Substitutions in an antibody Fv modelled against flagellar protein FliL

The starting design was an antibody Fv that sat against the flagellar protein FliL from Vibrionales, mainly through its heavy chain. All structures and changes in binding described here were computed, and none was measured.

Target sequence: MYKRYISTLIFALSLFASNLSLAEDKPAESQLAYFTLEPDLTTNFHTNGKKLGYIKVRIDIMVMNPQDLAIVEHHQPLIRDAVIELLGKQSEDTIKSLSGREDLRKTLVHKINEILLPETGKTVIADLLFTKYLYQ

Starting design: VH: QITLKESGPTLVKPTQTLTLTCTVSGFSLTDHYMHWIRQPPGKALEWLGVIWHAGGASYNAAFMSRLTITKDNSKNQVVLTMNNMDPVDTATYYCARGVTFLGDFLYWGQGTLVTVSS VL: DIQMTQSPSSLSASVGDRVTITCKASQDIDDDLAWYQQKPGKAPKLLIFDASNRETGVPDRFSGSGYGTDFTFTISSLQPEDIATYFCQQGNQRPPTFGQGTKLEIK

This is the structural model for those sequences.
């Protein structure tokens, strides 16, 4: 659940990768950084029964360049609203399956970049991670 | 249908460079975490590294100095390059699609056995 | 690196038996643990994620539990097709690491 420390260490350690190899180029790990959306996001989802489902997520937003972390922080309200809106539309089957979680991640990255493009003039979000994903 | 298939040489001499290609179908590489994992005969799996959409890769520190993972989204290919091979690197090499950059490996290739010997 | 230690290393049981395999992490990994089945000559198959959640299509006889450092994988009623090696994997910190595996055989 608390994977953000590991993610930060991973990104920091890649700084040296780019230009020492004579044989092959490595993708530069040091260009990725993350921002944790706090507090955790909580919403309801549709179940197959009469009871509303409940989901709580912790989300790390990864950016292409560390300089873009400020963009994510500034636009946090828009990003949080997009996450809550999408999760609230999901079926129980999507919320509870591993493949559904994967699809949610992909959809959120796309949606958040679409929302941020008019505000920023560029694609900002590299990826989105669920570091906490609890439902009942 | 999602498929992953590893291809490349099955025999490599010590000190040579191994290049393996994972060819995927049924999904876009731009949207997913792609991992390389190996299994020495009779031993535990070892994670080598991950590459995700444009620009990000992460490697196991134990292999980082001789390991490179790249991809070509247009060819649906992820490529593992491992320099300075040694007989202890003999293993079955898998590519896998993970739900995260640290695991939940939901889809695997069939694996390819690479033997490193004189 | 987080070491994952499984017990037992091998196990022989009869059809219908309850089988239990344990996995211990050298550090707290919350519930970031997965269980895989690997049949001879085949790639691993994900059975359990987040310590206790069954992947889609996995039979109800497979279950997992645990939090922190101590995790348990259970087959409630062993079937002939369950002959395989089972192993855990932590996804809490880099590098993700795997247990040594438990080879399960039918008597």
């Amino acid at each position: 659940m608390y994977k953000r420390y590991i993610s930060t260490l991973i990104f920091a350690l890649s700084l040296f990768a780019s230009n020492l190899s004579l044989a092959e180029d490595k993708p530069a790990e040091s260009q990725l950084a993350y921002f944790t959306l706090e507090p955790d996001l909580t919403t309801n989802f549709h179940t197959n029964g009469k009871k509303l489902g409940y989901i709580k997520v912790r989300i790390d937003i990864m950016v292409m360049n560390p300089q873009d972390l400020a963009i994510v922080e500034h636009h946090q309200p828009l990003i949080r609203d997009a996450v809550i809106e999408l999760l609230g539309k999901q079926s129980e089957d999507t919320i509870k399956s591993l493949s559904g979680r994967e699809d949610l991640r992909k959809t959120l990255v796309h949606k958040i970049n679409e929302i941020l493009l008019p505000e920023t003039g560029k694609t900002v979000i590299a990826d989105l991670l669920f570091t906490k994903y609890l439902y009942q | 249908q999602i498929t992953l298939k590893e291809s490349g040489p099955t025999l490599v001499k010590p000190t040579q460079t191994l290049t393996l290609t994972c060819t995927v179908s049924g999904f876009s590489l731009t949207d997913h975490y792609m991992h390389w994992i190996r299994q020495p005969p009779g031993k535990a799996l070892e994670w080598l590294g991950v590459i995700w959409h444009a620009g990000g890769a992460s490697y196991n520190a134990a292999f980082m100095s001789r390991l490179t993972i790249t991809k070509d989204n247009s060819k649906n290919q992820v490529v593992l390059t491992m320099n300075n091979m040694d007989p202890v690197d003999t293993a079955t090499y898998y590519c896998a699609r993970g739900v995260t950059f640290l695991g939940d490996f939901l889809y695997w290739g069939q694996g390819t056995l690479v033997t490193v010997s004189s | 690196d987080i070491q994952m230690t499984q017990s037992p290393s091998s196990l022989s049981a009869s059809v219908g038996d309850r089988v239990t395999i344990t996995c211990k992490a050298s550090q707290d990994i919350d519930d970031d643990l997965a269980w895989y089945q690997q049949k001879p000559g085949k790639a691993p198959k994900l059975l359990i994620f987040d310590a206790s959640n069954r992947e889609t299509g996995v039979p109800d006889r497979f279950s997992g539990s645990g939090y922190g450092t101590d995790f348990t994988f259970t087959i409630s009623s062993l079937q002939p097709e369950d002959i395989a090696t089972y192993f855990c994997q932590q996804g809490n910190q880099r590098p993700p690491t795997f247990g040594q595996g438990t080879k399960l055989e039918i008597k």

Residues are numbered sequentially along each chain, not by an antibody convention. Heavy Asp31, His32, Tyr33, Arg97 and Val99, with light Phe49, Asp50 and Glu55, met a helical surface of the target formed by Leu98, Arg101, Glu102, Arg105 and Lys106. Heavy Tyr33, His53 and Phe101 reached a target strand carrying Ala126, Asp127 and Leu129, while CDR-H2 and nearby framework lay against the target loop containing Lys26, Glu29 and Leu32. Each variant was compared with its parent sequence, the best design up to that point.

Heavy Y59Q resulted in a predicted loss of binding. Tyr59, in CDR-H2, had rested against target Lys26, whereas the glutamine could not be placed reliably. An aromatic ring offers a broad surface to the hydrocarbon part of a lysine, and in this pose a flexible, polar side chain may have been a poor replacement.

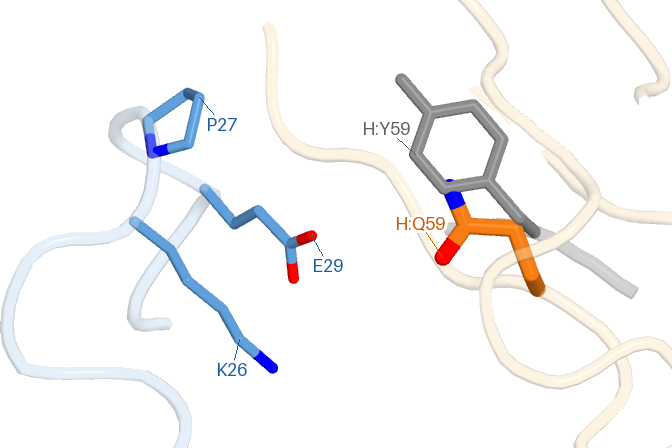
Heavy Y59Q near target Lys26, Pro27 and Glu29, with the old side chain in gray, the new one in orange and target residues in blue. These views use one predicted model apiece and draw its polar contacts as dashes; the discussion ignores those that don't recur across predictions.

The heavy R97Y variant's modelled grip on the target was looser than before. Arg97 in CDR-H3 had formed a salt bridge with target Glu102, and the position of the tyrosine was uncertain. A neutral ring cannot supply that charge pairing, which probably explained the decline.

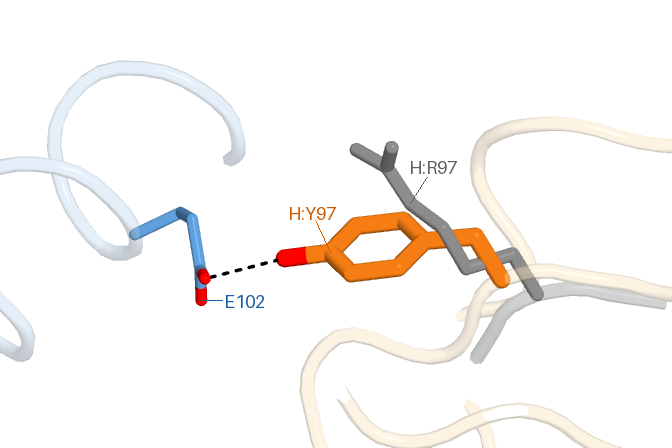
Heavy R97Y beside target Glu102.

The binder with heavy L102T was expected to bind about as avidly as the parent sequence. Neither side chain at this CDR-H3 position held a consistent contact with the target. Heavy His32 lost its packing against target Lys106, apparently at little cost, and the starting design remained the parent sequence.

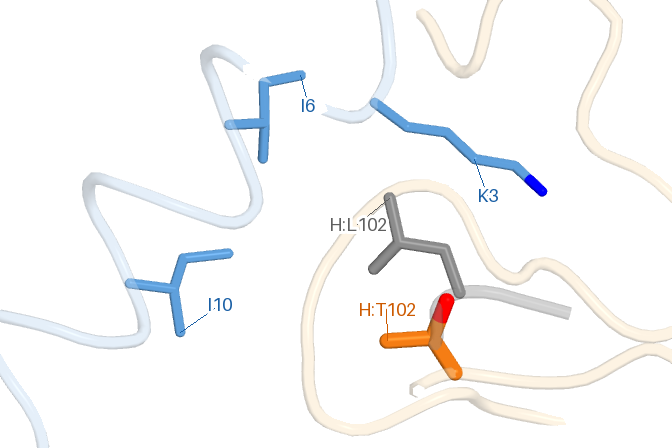
Heavy L102T with target Lys3, Ile6 and Ile10.

With heavy F101P, predicted binding came out far stronger than for the parent sequence. Phe101 in CDR-H3 had lain against target Met62 and Leu129; proline kept Leu129 and exchanged Met62 for target Tyr5. The binder shifted, heavy Leu102 also came against Tyr5, and heavy Ser58 lost its hydrogen bond to target Glu29. Because proline restricts the backbone, the gain may have reflected a loop shape better suited to these nonpolar contacts. The substitution was carried forward.

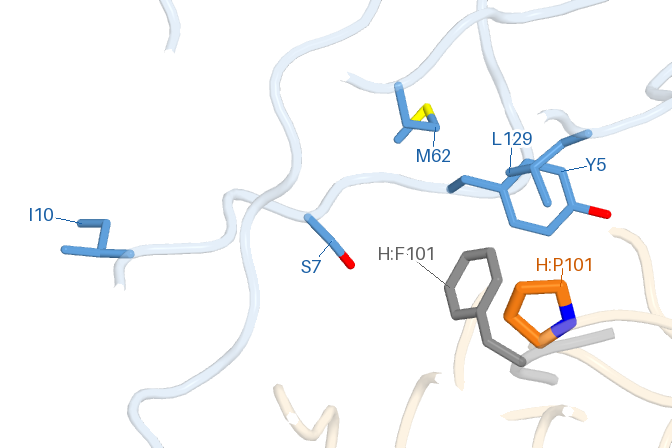
Heavy F101P among target Tyr5, Ser7, Ile10, Met62 and Leu129.

Taking on heavy D104I brought a predicted improvement in binding. Asp104 in CDR-H3 had only grazed target Leu98, whereas isoleucine packed against it. Replacing a carboxylate, which is costly to shield from water, with a hydrocarbon side chain probably suited the neighbouring leucine. This variant became the parent sequence.

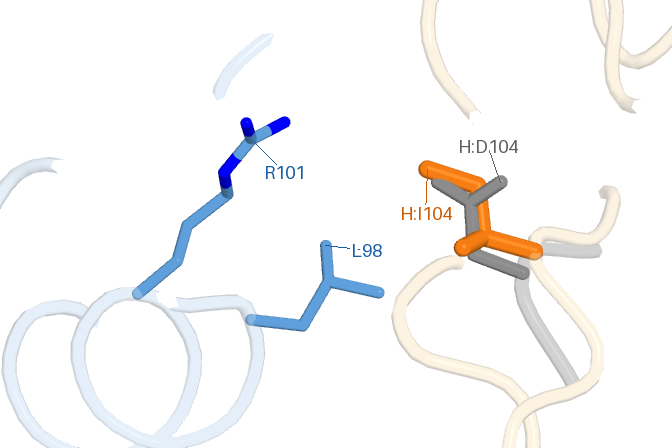
Heavy D104I beside target Leu98 and Arg101.

The heavy Y59L variant's computed grip was neither appreciably tighter nor looser than before. Leucine made no lasting contact, so the packing against target Lys26 disappeared, as did a backbone hydrogen bond from heavy Leu67 to that lysine. These contacts thus seemed dispensable in this parent. The earlier decline with glutamine may have reflected its polarity or the different pose at that stage. Tyr59 was retained.

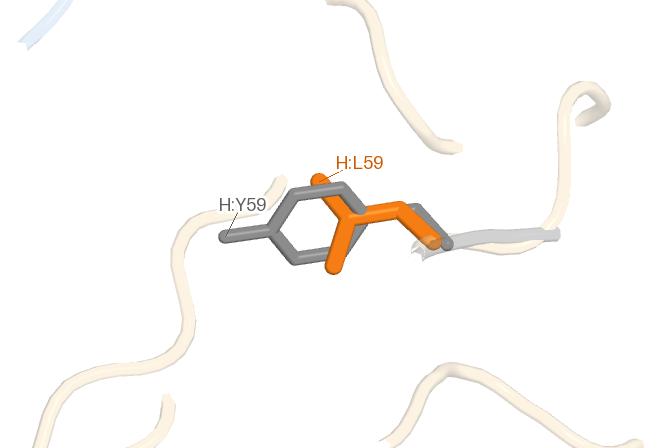
Heavy Y59L, with the old binder laid onto the new pose and no target residue close enough to be drawn.

The binder with heavy A54I was predicted to bind more avidly than the parent sequence. Ala54 in CDR-H2 had made no consistent contact, but the longer, branched isoleucine reached target Leu32. The benefit most likely came from burying nonpolar surface that a methyl group was too short to cover. The substitution was kept.

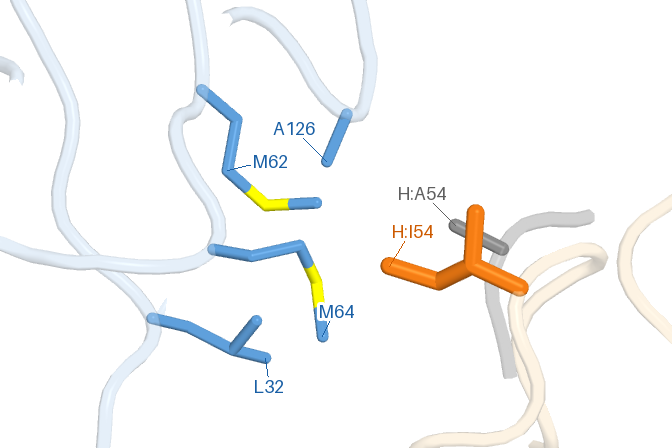
Heavy A54I with target Leu32, Met62, Met64 and Ala126.

With light D30S, modelled binding came out about equal to that of the parent sequence. Asp30 in CDR-L1 had brushed target Met1, and serine did not maintain even that contact. The pose moved and heavy Trp52 gained packing against target Asp127, with no evident net benefit, so the substitution was not adopted.

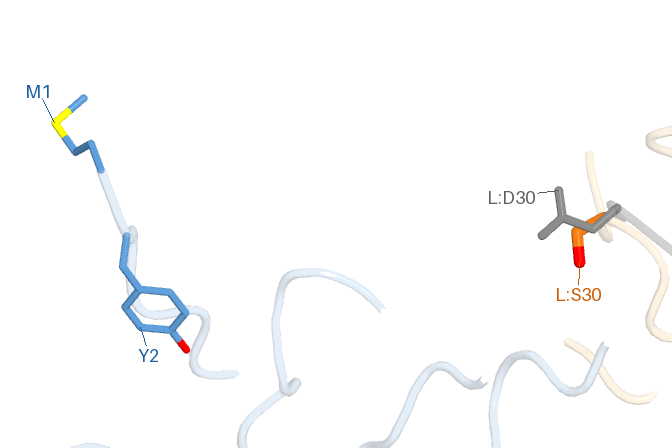
Light D30S near target Met1 and Tyr2.

Heavy I104L produced essentially no change in predicted binding. Leucine touched target Leu98 only lightly where isoleucine had packed against it, and heavy Met64 gained a contact with target Glu29. The similar showing of the two isomers suggested that being nonpolar mattered more here than the exact fit. Ile104 stayed in place.

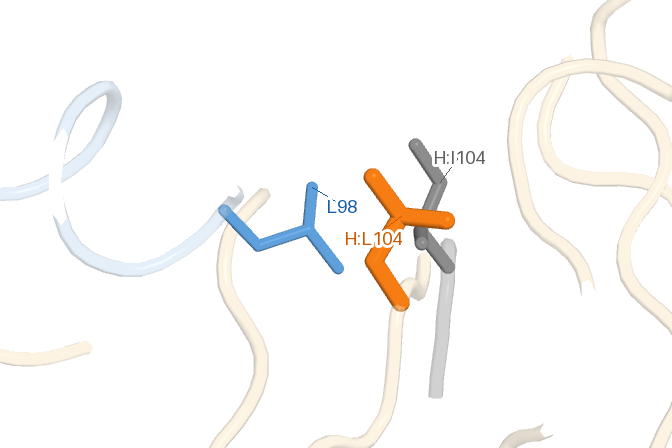
Heavy I104L beside target Leu98.

The heavy H53W variant's predicted hold on the target was much the same as before. His53 in CDR-H2 had hydrogen-bonded to target Arg105 and Asp127 and packed against the latter. Tryptophan preserved both interactions with Asp127 but traded the bond to Arg105 for packing against that arginine and target Val109. The added surface may have offset the lost polar contact, and histidine was retained.

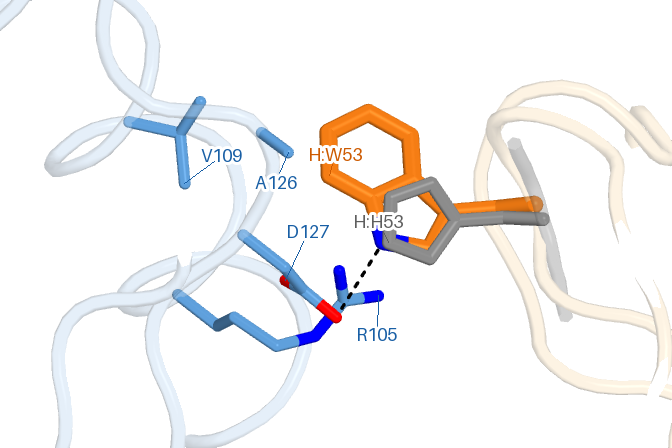
Heavy H53W with target Arg105, Val109, Ala126 and Asp127.

The binder with heavy Y33N was expected to bind far less avidly than the parent sequence. Tyr33 in CDR-H1 had lain against target Arg105 and hydrogen-bonded to target Asp127, linking the helix and the strand. Asparagine sustained neither contact. The pose also shifted, and both the salt bridge from heavy Asp31 to target Lys106 and the hydrogen bond from heavy His53 to Arg105 were lost. The tyrosine's reach and flat ring therefore seemed to position its neighbours as well, and it was kept.

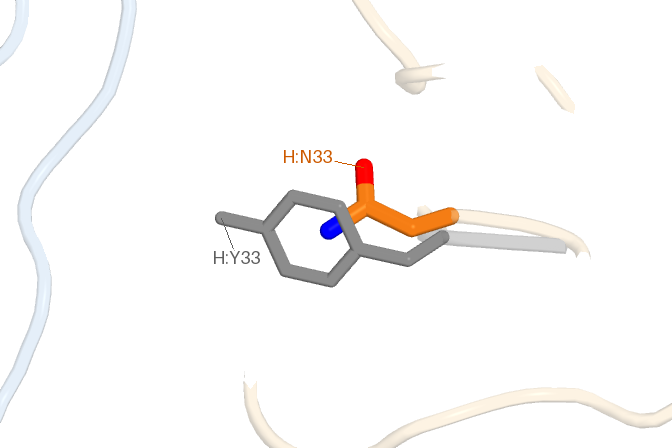
Heavy Y33N, with the old binder superimposed on the new pose and no target residue near enough to be shown.

With heavy S58R, computed binding came out roughly level with the parent sequence. Ser58 in CDR-H2 had skimmed target Ile10 and Glu29, and arginine made similarly marginal contacts with target Ala28, Ser30 and Leu32, forming no salt bridge. Target Asp127 gained packing from heavy Tyr33 and a hydrogen bond from heavy Trp52, but the contacts did not explain why these additions brought no benefit. Serine was retained.

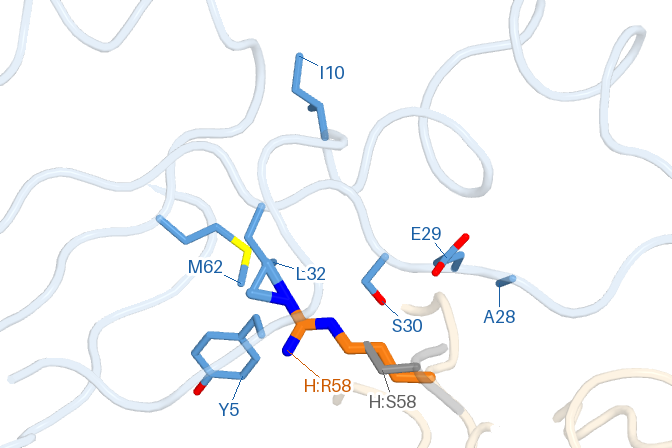
Heavy S58R among target residues including Ile10, Ala28, Glu29, Ser30 and Leu32.

Introducing light F49L led to a predicted loss of binding. This framework position packed against target Leu98 with either side chain, and heavy Met64 gained a contact with target Glu29, so the contacts alone did not account for the result. The broader aromatic ring may have covered Leu98 more fully or better supported the adjacent loops. The parent sequence was unchanged.

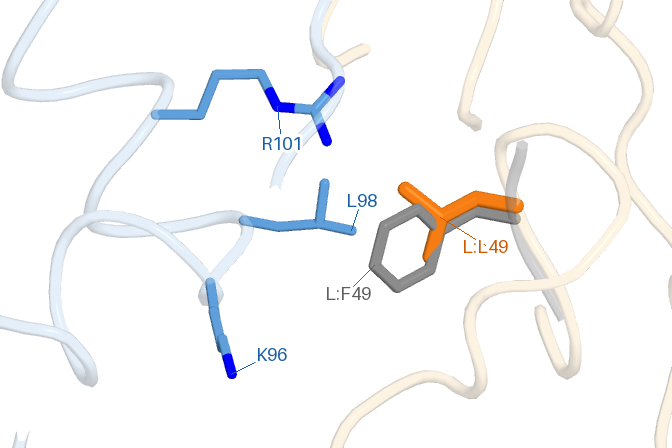
Light F49L near target Lys96, Leu98 and Arg101.

The heavy A57H variant's modelled grip was about as tight as before. Ala57 in CDR-H2 had made only glancing contact with target Glu29, and although the pose shifted, histidine found no stable partner. The position appeared to contribute little with either residue, and alanine was kept.

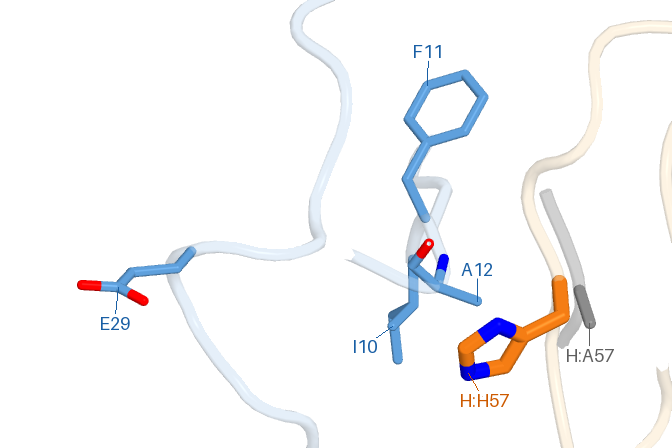
Heavy A57H with target Ile10, Phe11, Ala12 and Glu29.

The binder with light F49Y was predicted to bind about as avidly as the parent sequence. Tyrosine preserved the packing against target Leu98 and added a hydrogen bond to the backbone of target Lys96. Set beside the leucine variant, this suggested that the aromatic ring was the useful feature, with the new bond perhaps only repaying the cost of taking a hydroxyl out of water. Phe49 remained.

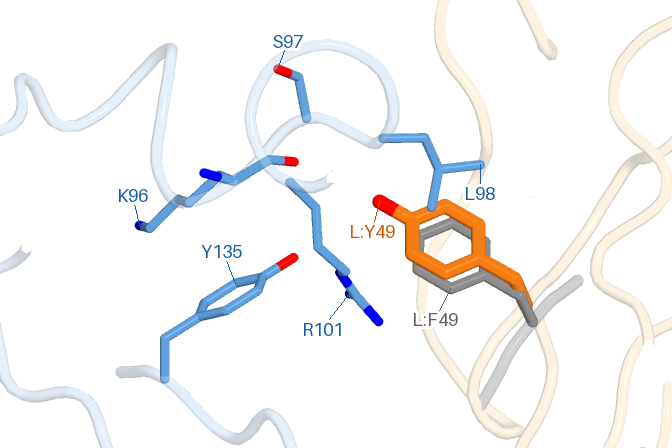
Light F49Y with target Lys96, Ser97, Leu98, Arg101 and Tyr135.

With light N53S, predicted binding came out about equal to that of the parent sequence. Asn53 in CDR-L2 had scarcely reached target Tyr135, whereas serine hydrogen-bonded to it. Such bonds compete with water, which may explain why this one brought no clear gain. The substitution was not carried forward.

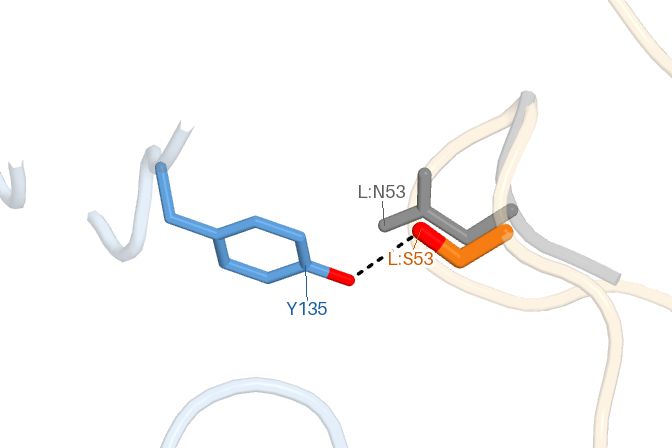
Light N53S beside target Tyr135.

The best design overall carried heavy A54I/F101P/D104I and an unchanged light chain. It was predicted to bind far better than the starting design, and its interface was modelled with confidence.

Final design: VH: QITLKESGPTLVKPTQTLTLTCTVSGFSLTDHYMHWIRQPPGKALEWLGVIWHIGGASYNAAFMSRLTITKDNSKNQVVLTMNNMDPVDTATYYCARGVTPLGIFLYWGQGTLVTVSS VL: DIQMTQSPSSLSASVGDRVTITCKASQDIDDDLAWYQQKPGKAPKLLIFDASNRETGVPDRFSGSGYGTDFTFTISSLQPEDIATYFCQQGNQRPPTFGQGTKLEIK

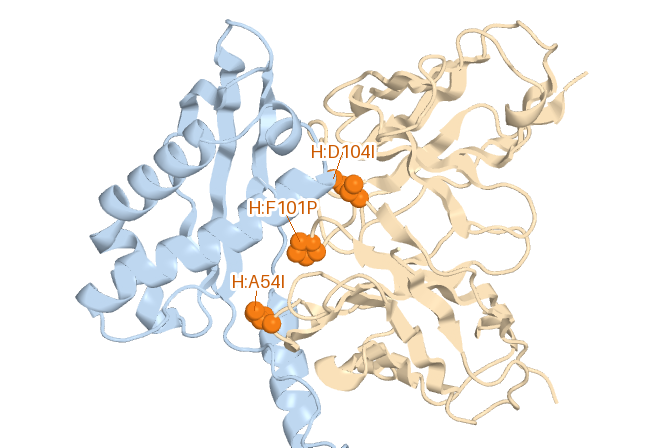
The whole final complex, with the target in pale blue, the binder in pale orange and the side chains of heavy A54I/F101P/D104I as orange spheres.

Taken together, the predictions favored a binder that paired with the target's charged residues while covering the hydrophobic ones beside them. The polar anchors were a tyrosine at heavy 33, spanning target Arg105 and Asp127, and an arginine at heavy 97, opposite target Glu102. In the final model, heavy Asp31, light Asp32 and light Asp50 also formed salt bridges with target Lys106, Lys3 and Arg101, respectively, although those positions were not varied. The preferred nonpolar residues were proline at heavy 101 against target Tyr5 and Leu129, isoleucine at heavy 54 against target Leu32, and, around target Leu98, isoleucine or leucine at heavy 104 with an aromatic ring at light 49.

The predictions disfavored a short polar residue at heavy 33, loss of the positive charge at heavy 97, an acidic residue at heavy 104, leucine at light 49 and, at least in the starting pose, glutamine at heavy 59. Added hydrogen bonds from the light chain and larger side chains at heavy 53, 57 and 58 were tolerated but offered no predicted advantage.